Engineer: The binder covers a patch of strands and adjoining loops on a DUF1653 domain-containing protein from an unclassified Parcubacteria group bacterium.

The target is MDPARVRPGVYRHYKGSDYLVFGSALDANTGEEMLFYRSYLGGGGCIWVRPRKEFFEEIEKEGYKGPRFRPVRQF

The starting antibody Fv is VH: QVQLKESGPGLVAPSQSLSITCTVSGFSLTSHHVHWVRQPPGKGLEWLGMMSRDGTAYYNSALKSRLSISKDNSKSQVFLKMNSLQTDDTAMYYCASESILTPFAMDYWGQGTSVTVSS VL: DIVMTQSPSSLAMSVGQKVTMNCKSSQSSILALLLSLFLAWYQQKPGQSPKLLIYFLSKRESGVPDRFIGSGSGTDFTLTISSVEAEDLADYFCQQEYWGIYTFGGGTKVEIK

Co-folded model of the target and the binder:
């Protein structure tokens, strides 16, 4: 697992909402890469954790085919 | 060319409501956030709130009960309404844009509109 | 909500001198390190609207002279004017976002002797 693979930045959900991704870490028990992020403006008041593979999961819905989230401003 | 221009009433009586319109050009209200900021004479900047590109409004917590921010994407206009004005609401009122290129910063500002609260 | 505290409230310098002003955020969580990247500085010349000067802690907005230097980390931030010019007469404000709330510092007035 290359710890530098995920760049911090703003990522856009396929429905148009923006998220601030801080980076990733490995689950100590499973070795799975987990992304840390929040909504762009911090709505909901928390930091979320999600597996990298789920975050970038390829989807096909309502004329869109591609990753669930895509980078729009990498730091 | 990005531009923002505020238009407001100039003079407002105490206890009345303030309505200001920010007209923008050079970007779409669906791609940029728009902020409202005020500055009392001789004093600093106070953030009032913002209208996000997706249509959600955010407010300064101390003023939230008196504020309403909305927009009309097709007219390129953002609206600020403030209720129950008092004399200490006298200030220059600005709108400012935030693009994804400068996240969490206000990259372009209008010239401001002066609001005086007086009887 | 966070409080942004600027110091000094005012200062006066001769042309060519180094100006240093400070900004401190009350935000001290582990997230403060990440959010410090989004510290911004604004310049407001007399009679004018504020103008974005520095974003991303240290990155100059287009058209901003090299003499303006932003720095800092965590909760402590600095704007430096390496060799002040007469046109730098202005109020300077820092600003940070925390969970959807944007907060300005109280400002530093820079005067030229």
């Amino acid at each position: 697992m290359d710890p530098a693979r995920v760049r911090p930045g703003v990522y856009r959900h396929y429905k148009g909402s923006d998220y601030l991704v801080f980076g990733s870490a490995l689950d100590a028990n499973t070795g799975e890469e987990m992304l840390f992020y929040r909504s762009y403006l911090g709505g909901g008041g928390c930091i979320w954790v999600r597996p990298r593979k789920e975050f970038f999961e390829e989807i096909e819905k309502e004329g869109y085919k591609g990753p669930r989230f895509r980078p729009v401003r990498q730091f | 060319q990005v531009q923002l221009k505020e238009s407001g009433p100039g003079l407002v009586a105490p206890s009345q409501s303030l309505s200001i319109t920010c007209t923008v050009s050079g970007f779409s209200l669906t791609s940029h956030h728009v902020h409202w900021v005020r500055q009392p004479p001789g004093k600093g900047l106070e953030w009032l709130g913002m209208m996000s590109r997706d249509g959600t409004a955010y407010y300064n917590s101390a003023l939230k009960s008196r504020l309403s921010i909305s927009k009309d994407n097709s007219k390129s206009q953002v609206f600020l309404k403030m209720n129950s004005l008092q004399t200490d609401d006298t200030a220059m009122y600005y709108c400012a844009s935030e693009s994804i290129l400068t996240p969490f910063a206000m990259d372009y500002w209008g010239q401001g509109t002066s609001v005086t609260v007086s009887s | 909500d966070i409080v942004m505290t600027q110091s000094p409230s005012s200062l006066a310098m001769s042309v060519g001198q180094k100006v240093t002003m400070n900004c401190k955020s009350s935000q001290s969580s582990i997230l403060a390190l990440l959010l410090s990247l989004f510290l911004a500085w604004y310049q407001q010349k007399p009679g004018q609207s504020p103008k974005l000067l520095i974003y991303f802690l240290s990155k100059r907005e287009s058209g901003v002279p090299d003499r303006f230097i932003g720095s800092g980390s965590g909760t402590d931030f600095t704007l430096t004017i390496s060799s002040v010019e007469a046109e730098d007469l202005a109020d300077y404000f820092c600003q940070q976002e925390y969970w959807g709330i944007y907060t300005f510092g109280g400002g530093t007035k820079v005067e030229i002797k």

Analyst: Numbering is sequential along each chain. All structures and binding effects here are predictions, not measurements. Initially, heavy-chain CDR-H3 lies against the target's V10, L20, Y40, R73 and F75, while light-chain loops reach F22, R38 and I47.

Engineer: What does heavy-chain I100M+P103E do?

Analyst: It is expected to reduce affinity. E103 forms a salt bridge with target R73, but M100 loses isoleucine's packing on V10 and Y40, and heavy-chain R53 leaves D18. The new charge pair apparently cannot compensate.

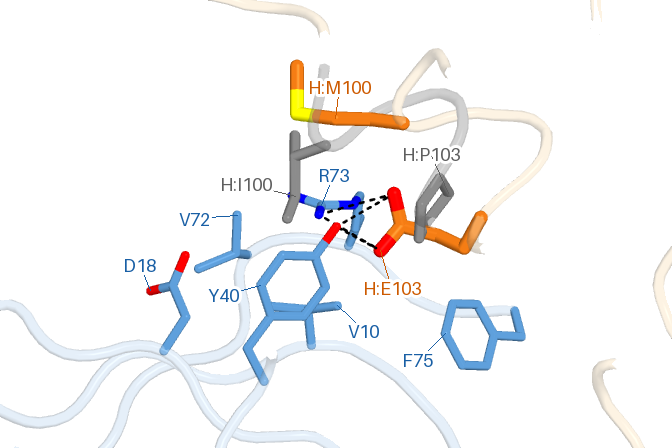
Heavy-chain I100M+P103E near target V10, Y40 and R73, with old side chains gray, new ones orange and target residues blue. Throughout, dashed lines are the polar contacts of just the one model drawn; the description keeps to bonds found in a majority of the models.

Engineer: And heavy-chain S99D + light-chain K59Y?

Analyst: The modelled interaction gets much stronger, and this becomes the baseline. Neither position had a steady contact. Now Y59 in CDR-L2 packs against target F75, a plausible aromatic pairing, and D99 grazes Y40. CDR-H3 also gains packing on V10, R38 and V72. Neither substitution can take sole credit.

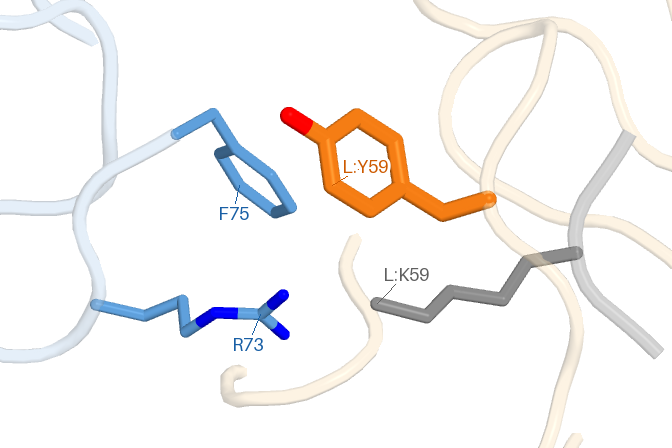
Light-chain K59Y beside target R73 and F75.

Engineer: What about heavy-chain L101D+P103Q+F104V?

Analyst: This is predicted to be strongly deleterious, with no reliable binding geometry. The original residues cover target V72, V10, L20 and Y40, so polar or smaller replacements probably strip away hydrophobic packing.

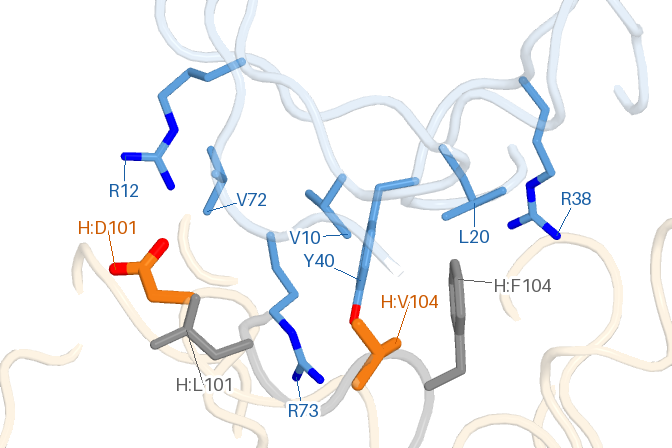
Heavy-chain L101D+F104V, laid onto the earlier pose, near target L20, Y40 and V72.

Engineer: How does heavy-chain P103I + light-chain L34V fare?

Analyst: It is expected to reduce affinity sharply, and its placement is uncertain. Proline sat against target V10, Y40 and F75, and leucine against F22 and F36. Both replacements are hydrophobic, so shape may be the problem.

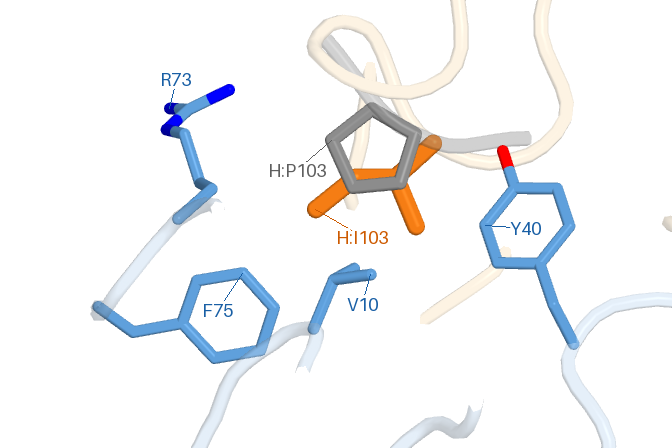
Heavy-chain P103I among target V10, Y40 and F75.

Engineer: Take heavy-chain R53K+F104H + light-chain Y59K.

Analyst: That is predicted to be neutral, so the baseline stands. K53 in CDR-H2 keeps the salt bridge to target D18. H104 holds Y40 but gives up L20 and R38. K59 now packs on F75 too, suggesting tyrosine is not essential there.

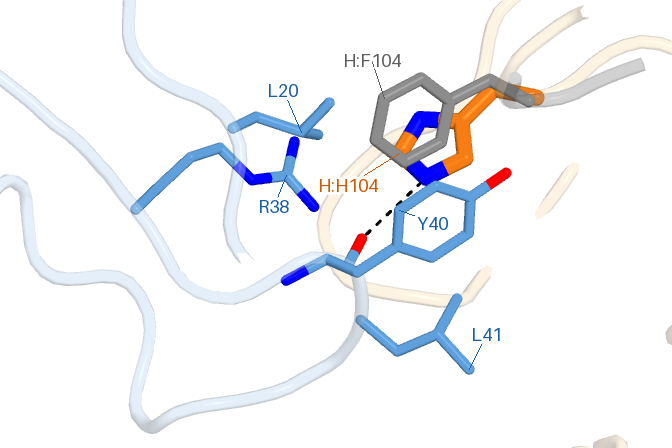
Heavy-chain F104H near target L20, R38 and Y40.

Engineer: What happens with heavy-chain I100E + light-chain L34K+Y55E?

Analyst: The modelled interaction gets much weaker. E100 pairs with target R12 but approaches the like-charged D18 and abandons V10 and Y40. Framework E55 pairs with R73 but loses F75, while K34 retains only F22. Salt bridges seem poor substitutes for this packing.

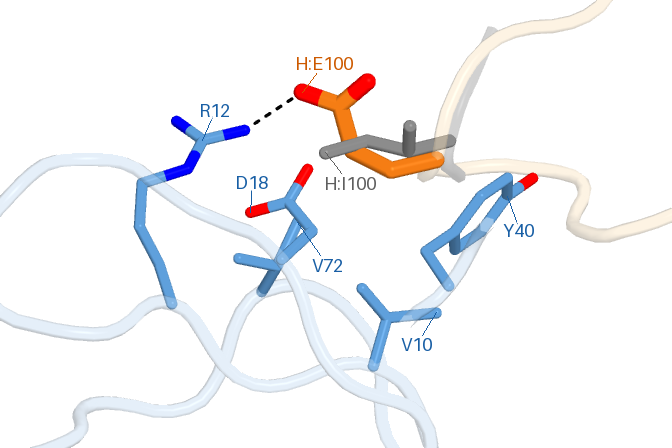
Heavy-chain I100E near target R12, D18 and Y40.

Engineer: And light-chain F38W+Y55P+W99Y?

Analyst: A large loss of affinity is expected, and no dependable pose emerges. F38 covered target L20, F22 and R38, Y55 held R73 and F75, and W99 in CDR-L3 spanned R38 and the loop through I47. Any of these disruptions could matter.

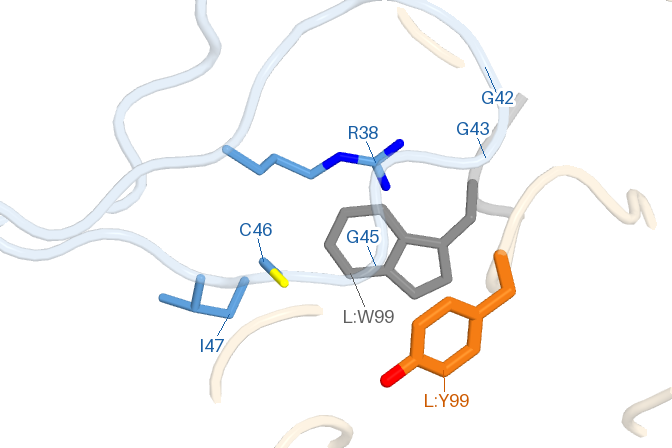
Light-chain W99Y beside target R38, G45 and I47.

Engineer: What about heavy-chain L101F+F104M + light-chain L35F?

Analyst: These are expected to enhance affinity, and all three enter the baseline. F35 in CDR-L1 packs on target R38, which leucine only brushed; an aromatic face suits arginine's flat guanidinium group. F101 preserves the V72 contact and backbone hydrogen bond to R73. M104 keeps packing on L20 and Y40 but loses R38 and the backbone bond to Y40.

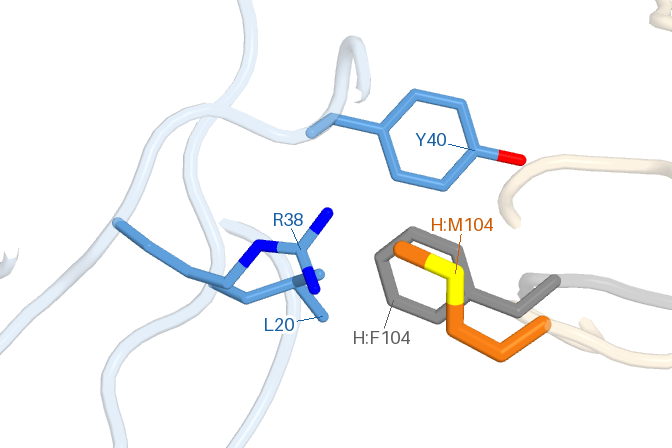
Heavy-chain F104M near target L20, R38 and Y40.

Engineer: How about heavy-chain R53I + light-chain G100D?

Analyst: The modelled interaction is essentially unchanged, and neither is kept. I53 forfeits the salt bridge to target D18, while D100 gains one to R38 and hydrogen-bonds to the G42 backbone. These changes may cancel.

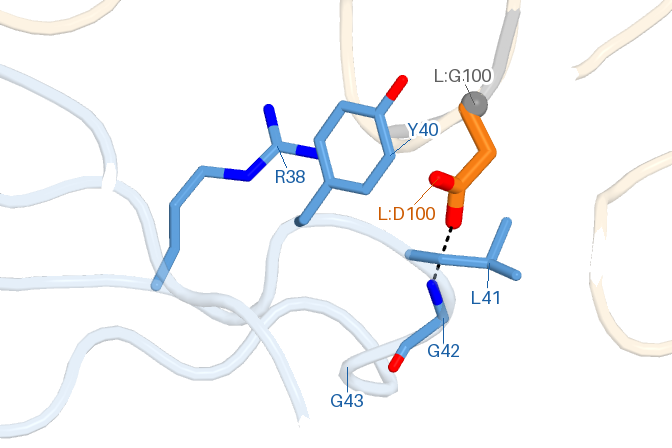
Light-chain G100D near target R38, L41 and G42.

Engineer: What does heavy-chain P103I + light-chain L37F give?

Analyst: A much weaker modelled interaction. I103 keeps target V10 and F75 but loses L20, and F37 loses leucine's faint contacts with P8 and F22. Proline's ring may also hold CDR-H3 in shape.

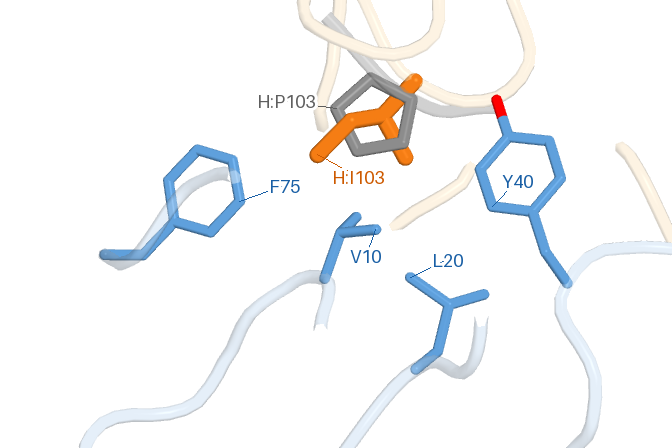
Heavy-chain P103I near target V10, L20 and F75.

Engineer: And heavy-chain I100F + light-chain F35Y?

Analyst: The pair is predicted to be highly deleterious. F100 retains target Y40 but trades V72 for D18, an unpromising partner for a nonpolar ring. Y35 moves from R38 to F22, and heavy-chain F101 also loses V72.

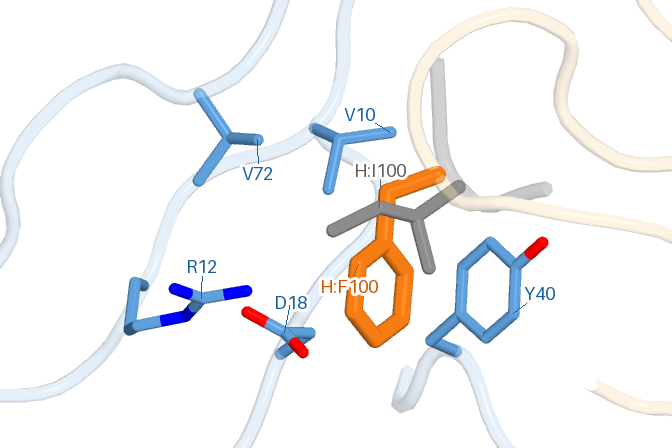
Heavy-chain I100F near target D18, Y40 and V72.

Engineer: What about heavy-chain D99N+P103A + light-chain F35L?

Analyst: Affinity is expected to fall steeply. The small A103 reaches target F75 but no longer V10 or L20, and L35 leaves R38 for F22. N99 skims Y40 as aspartate did, so contacts reveal little about that substitution.

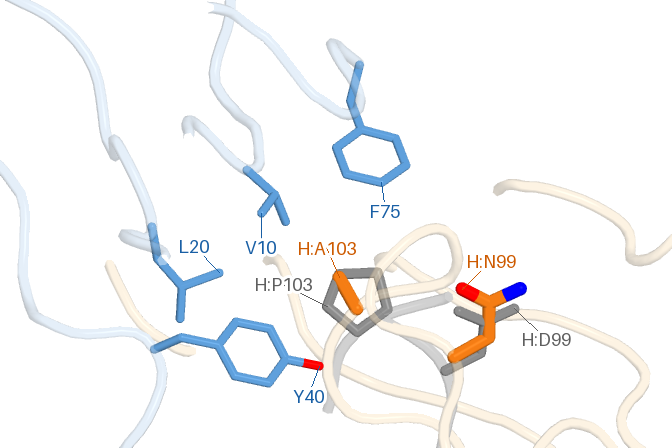
Heavy-chain D99N+P103A near target V10, L20, Y40 and F75.

Engineer: Consider heavy-chain R53K+M104F.

Analyst: It is predicted to be neutral and is not carried forward. K53 keeps target D18, and F104 recovers R38 and the backbone bond to Y40. This suggests the earlier gain owed more to heavy-chain F101 or light-chain F35 than to methionine.

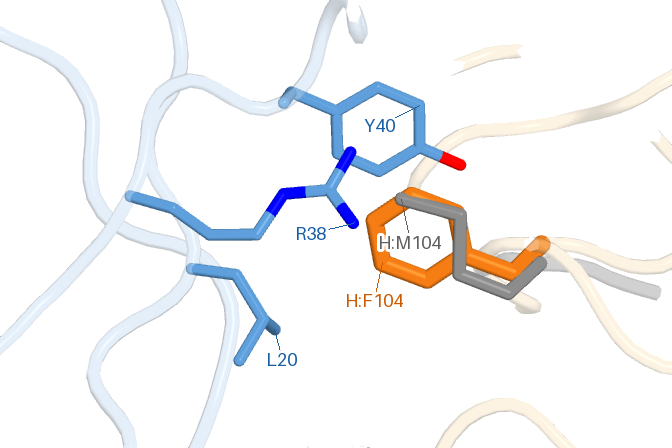
Heavy-chain M104F beside target L20, R38 and Y40.

Engineer: How does heavy-chain P103N + light-chain F35D+Y59Q do?

Analyst: It is predicted to be severely deleterious, with no trustworthy placement. Polar groups replace rings that packed on target V10, L20, R38 and F75. Aspartate could in principle pair with R38, but nothing suggests a rescue.

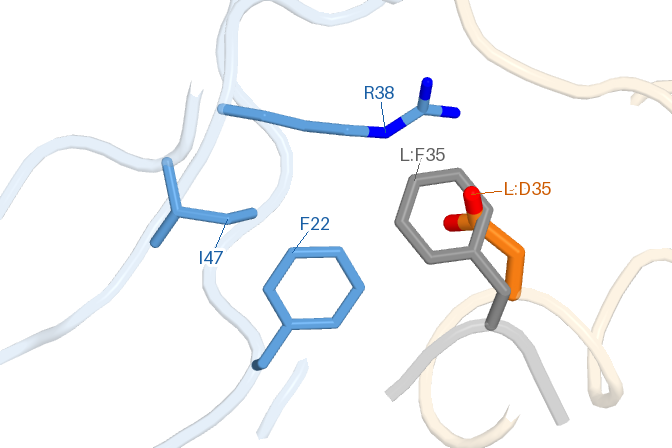
Light-chain F35D near target F22, R38 and I47.

Engineer: And heavy-chain Y58F + light-chain L34I+F35Y?

Analyst: The modelled interaction gets weaker. Without its hydroxyl, F58 in CDR-H2 still packs against target G42 and G43 but no longer hydrogen-bonds to their backbone. I34 keeps F22, while Y35 hardly reaches R38. Either loss could contribute.

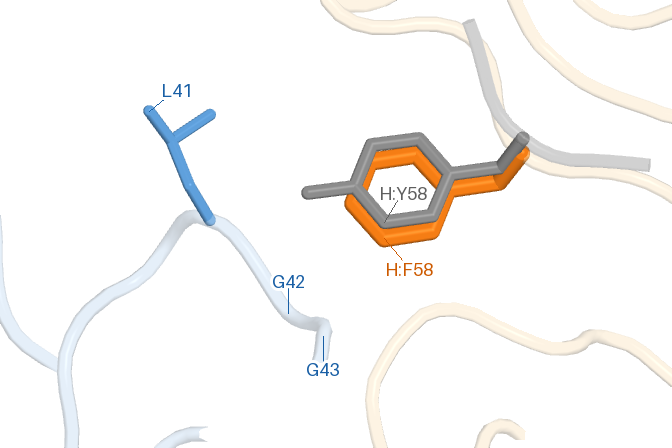
Heavy-chain Y58F beside target G42 and G43.

Engineer: What about light-chain Y55H+F56Y+W99L?

Analyst: They are expected to reduce affinity. L99 only grazes target G44 and G45, where tryptophan's broad ring covered R38, G45, C46 and I47. H55 keeps its hydrogen bond to R73 but packs only on F75, and Y56 loses P8.

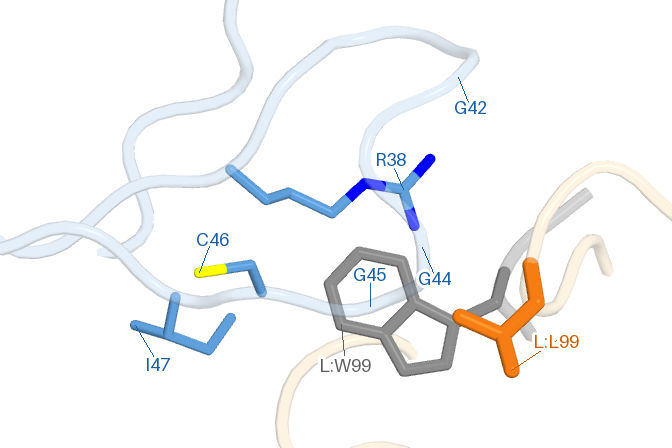
Light-chain W99L near target R38, G45 and I47.

Engineer: What does heavy-chain D54N + light-chain F56H do?

Analyst: It is predicted to be deleterious. N54 loosens the CDR-H2 contact with target L41, and H56 retains F75 but loses P8, perhaps because histidine is smaller and more polar.

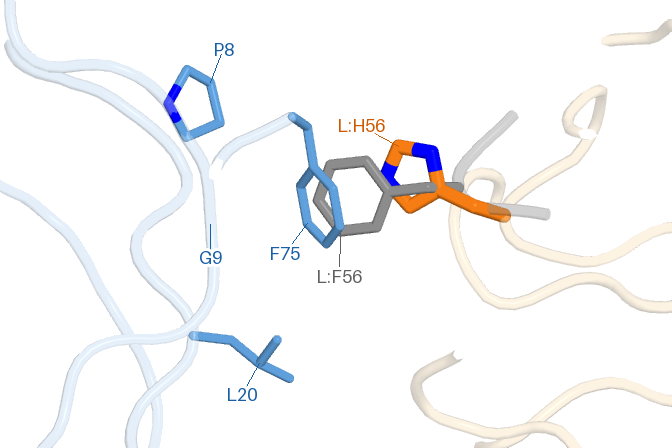
Light-chain F56H near target P8 and F75.

Engineer: Which design comes out best overall?

Analyst: The one carrying heavy-chain S99D+L101F+F104M + light-chain L35F+K59Y. Its interface is confidently modelled, and it is expected to bind far more strongly than the start.

Its sequence is VH: QVQLKESGPGLVAPSQSLSITCTVSGFSLTSHHVHWVRQPPGKGLEWLGMMSRDGTAYYNSALKSRLSISKDNSKSQVFLKMNSLQTDDTAMYYCASEDIFTPMAMDYWGQGTSVTVSS VL: DIVMTQSPSSLAMSVGQKVTMNCKSSQSSILALLFSLFLAWYQQKPGQSPKLLIYFLSYRESGVPDRFIGSGSGTDFTLTISSVEAEDLADYFCQQEYWGIYTFGGGTKVEIK

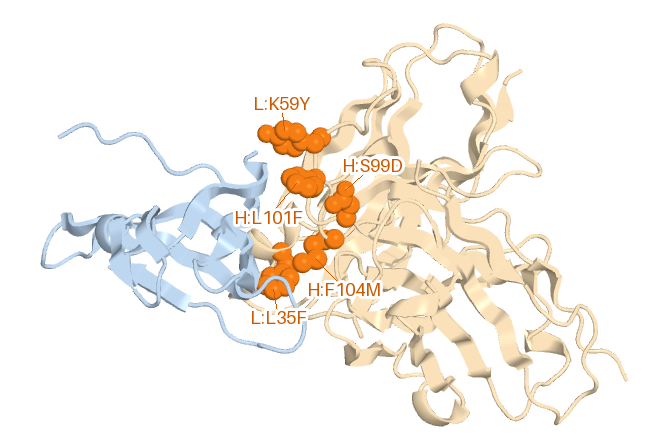
The whole final complex, with the target pale blue, the binder pale orange and side chains that differ from the start as orange spheres.

Engineer: What does this target want from a binder?

Analyst: The predictions favor close hydrophobic and aromatic packing, though the substitutions came in groups, so individual preferences are inferences. On the heavy chain, they favor I100 against target Y40 and V72, a bulky nonpolar residue at 101 against V72, and P103 against V10, L20 and F75. Y58 supplies a hydroxyl for the glycine loop. Heavy-chain 53 and 104 look more tolerant, with methionine or phenylalanine suiting 104.

On the light chain, they favor L34 on target F22, F35 and F38 around R38, and W99 across R38 and the adjoining loop. Aromatic Y55, F56 and Y59 surround F75, while E97 pairs with R38. They argue against replacing heavy-chain P103, shrinking light-chain W99, or trading established packing for salt bridges.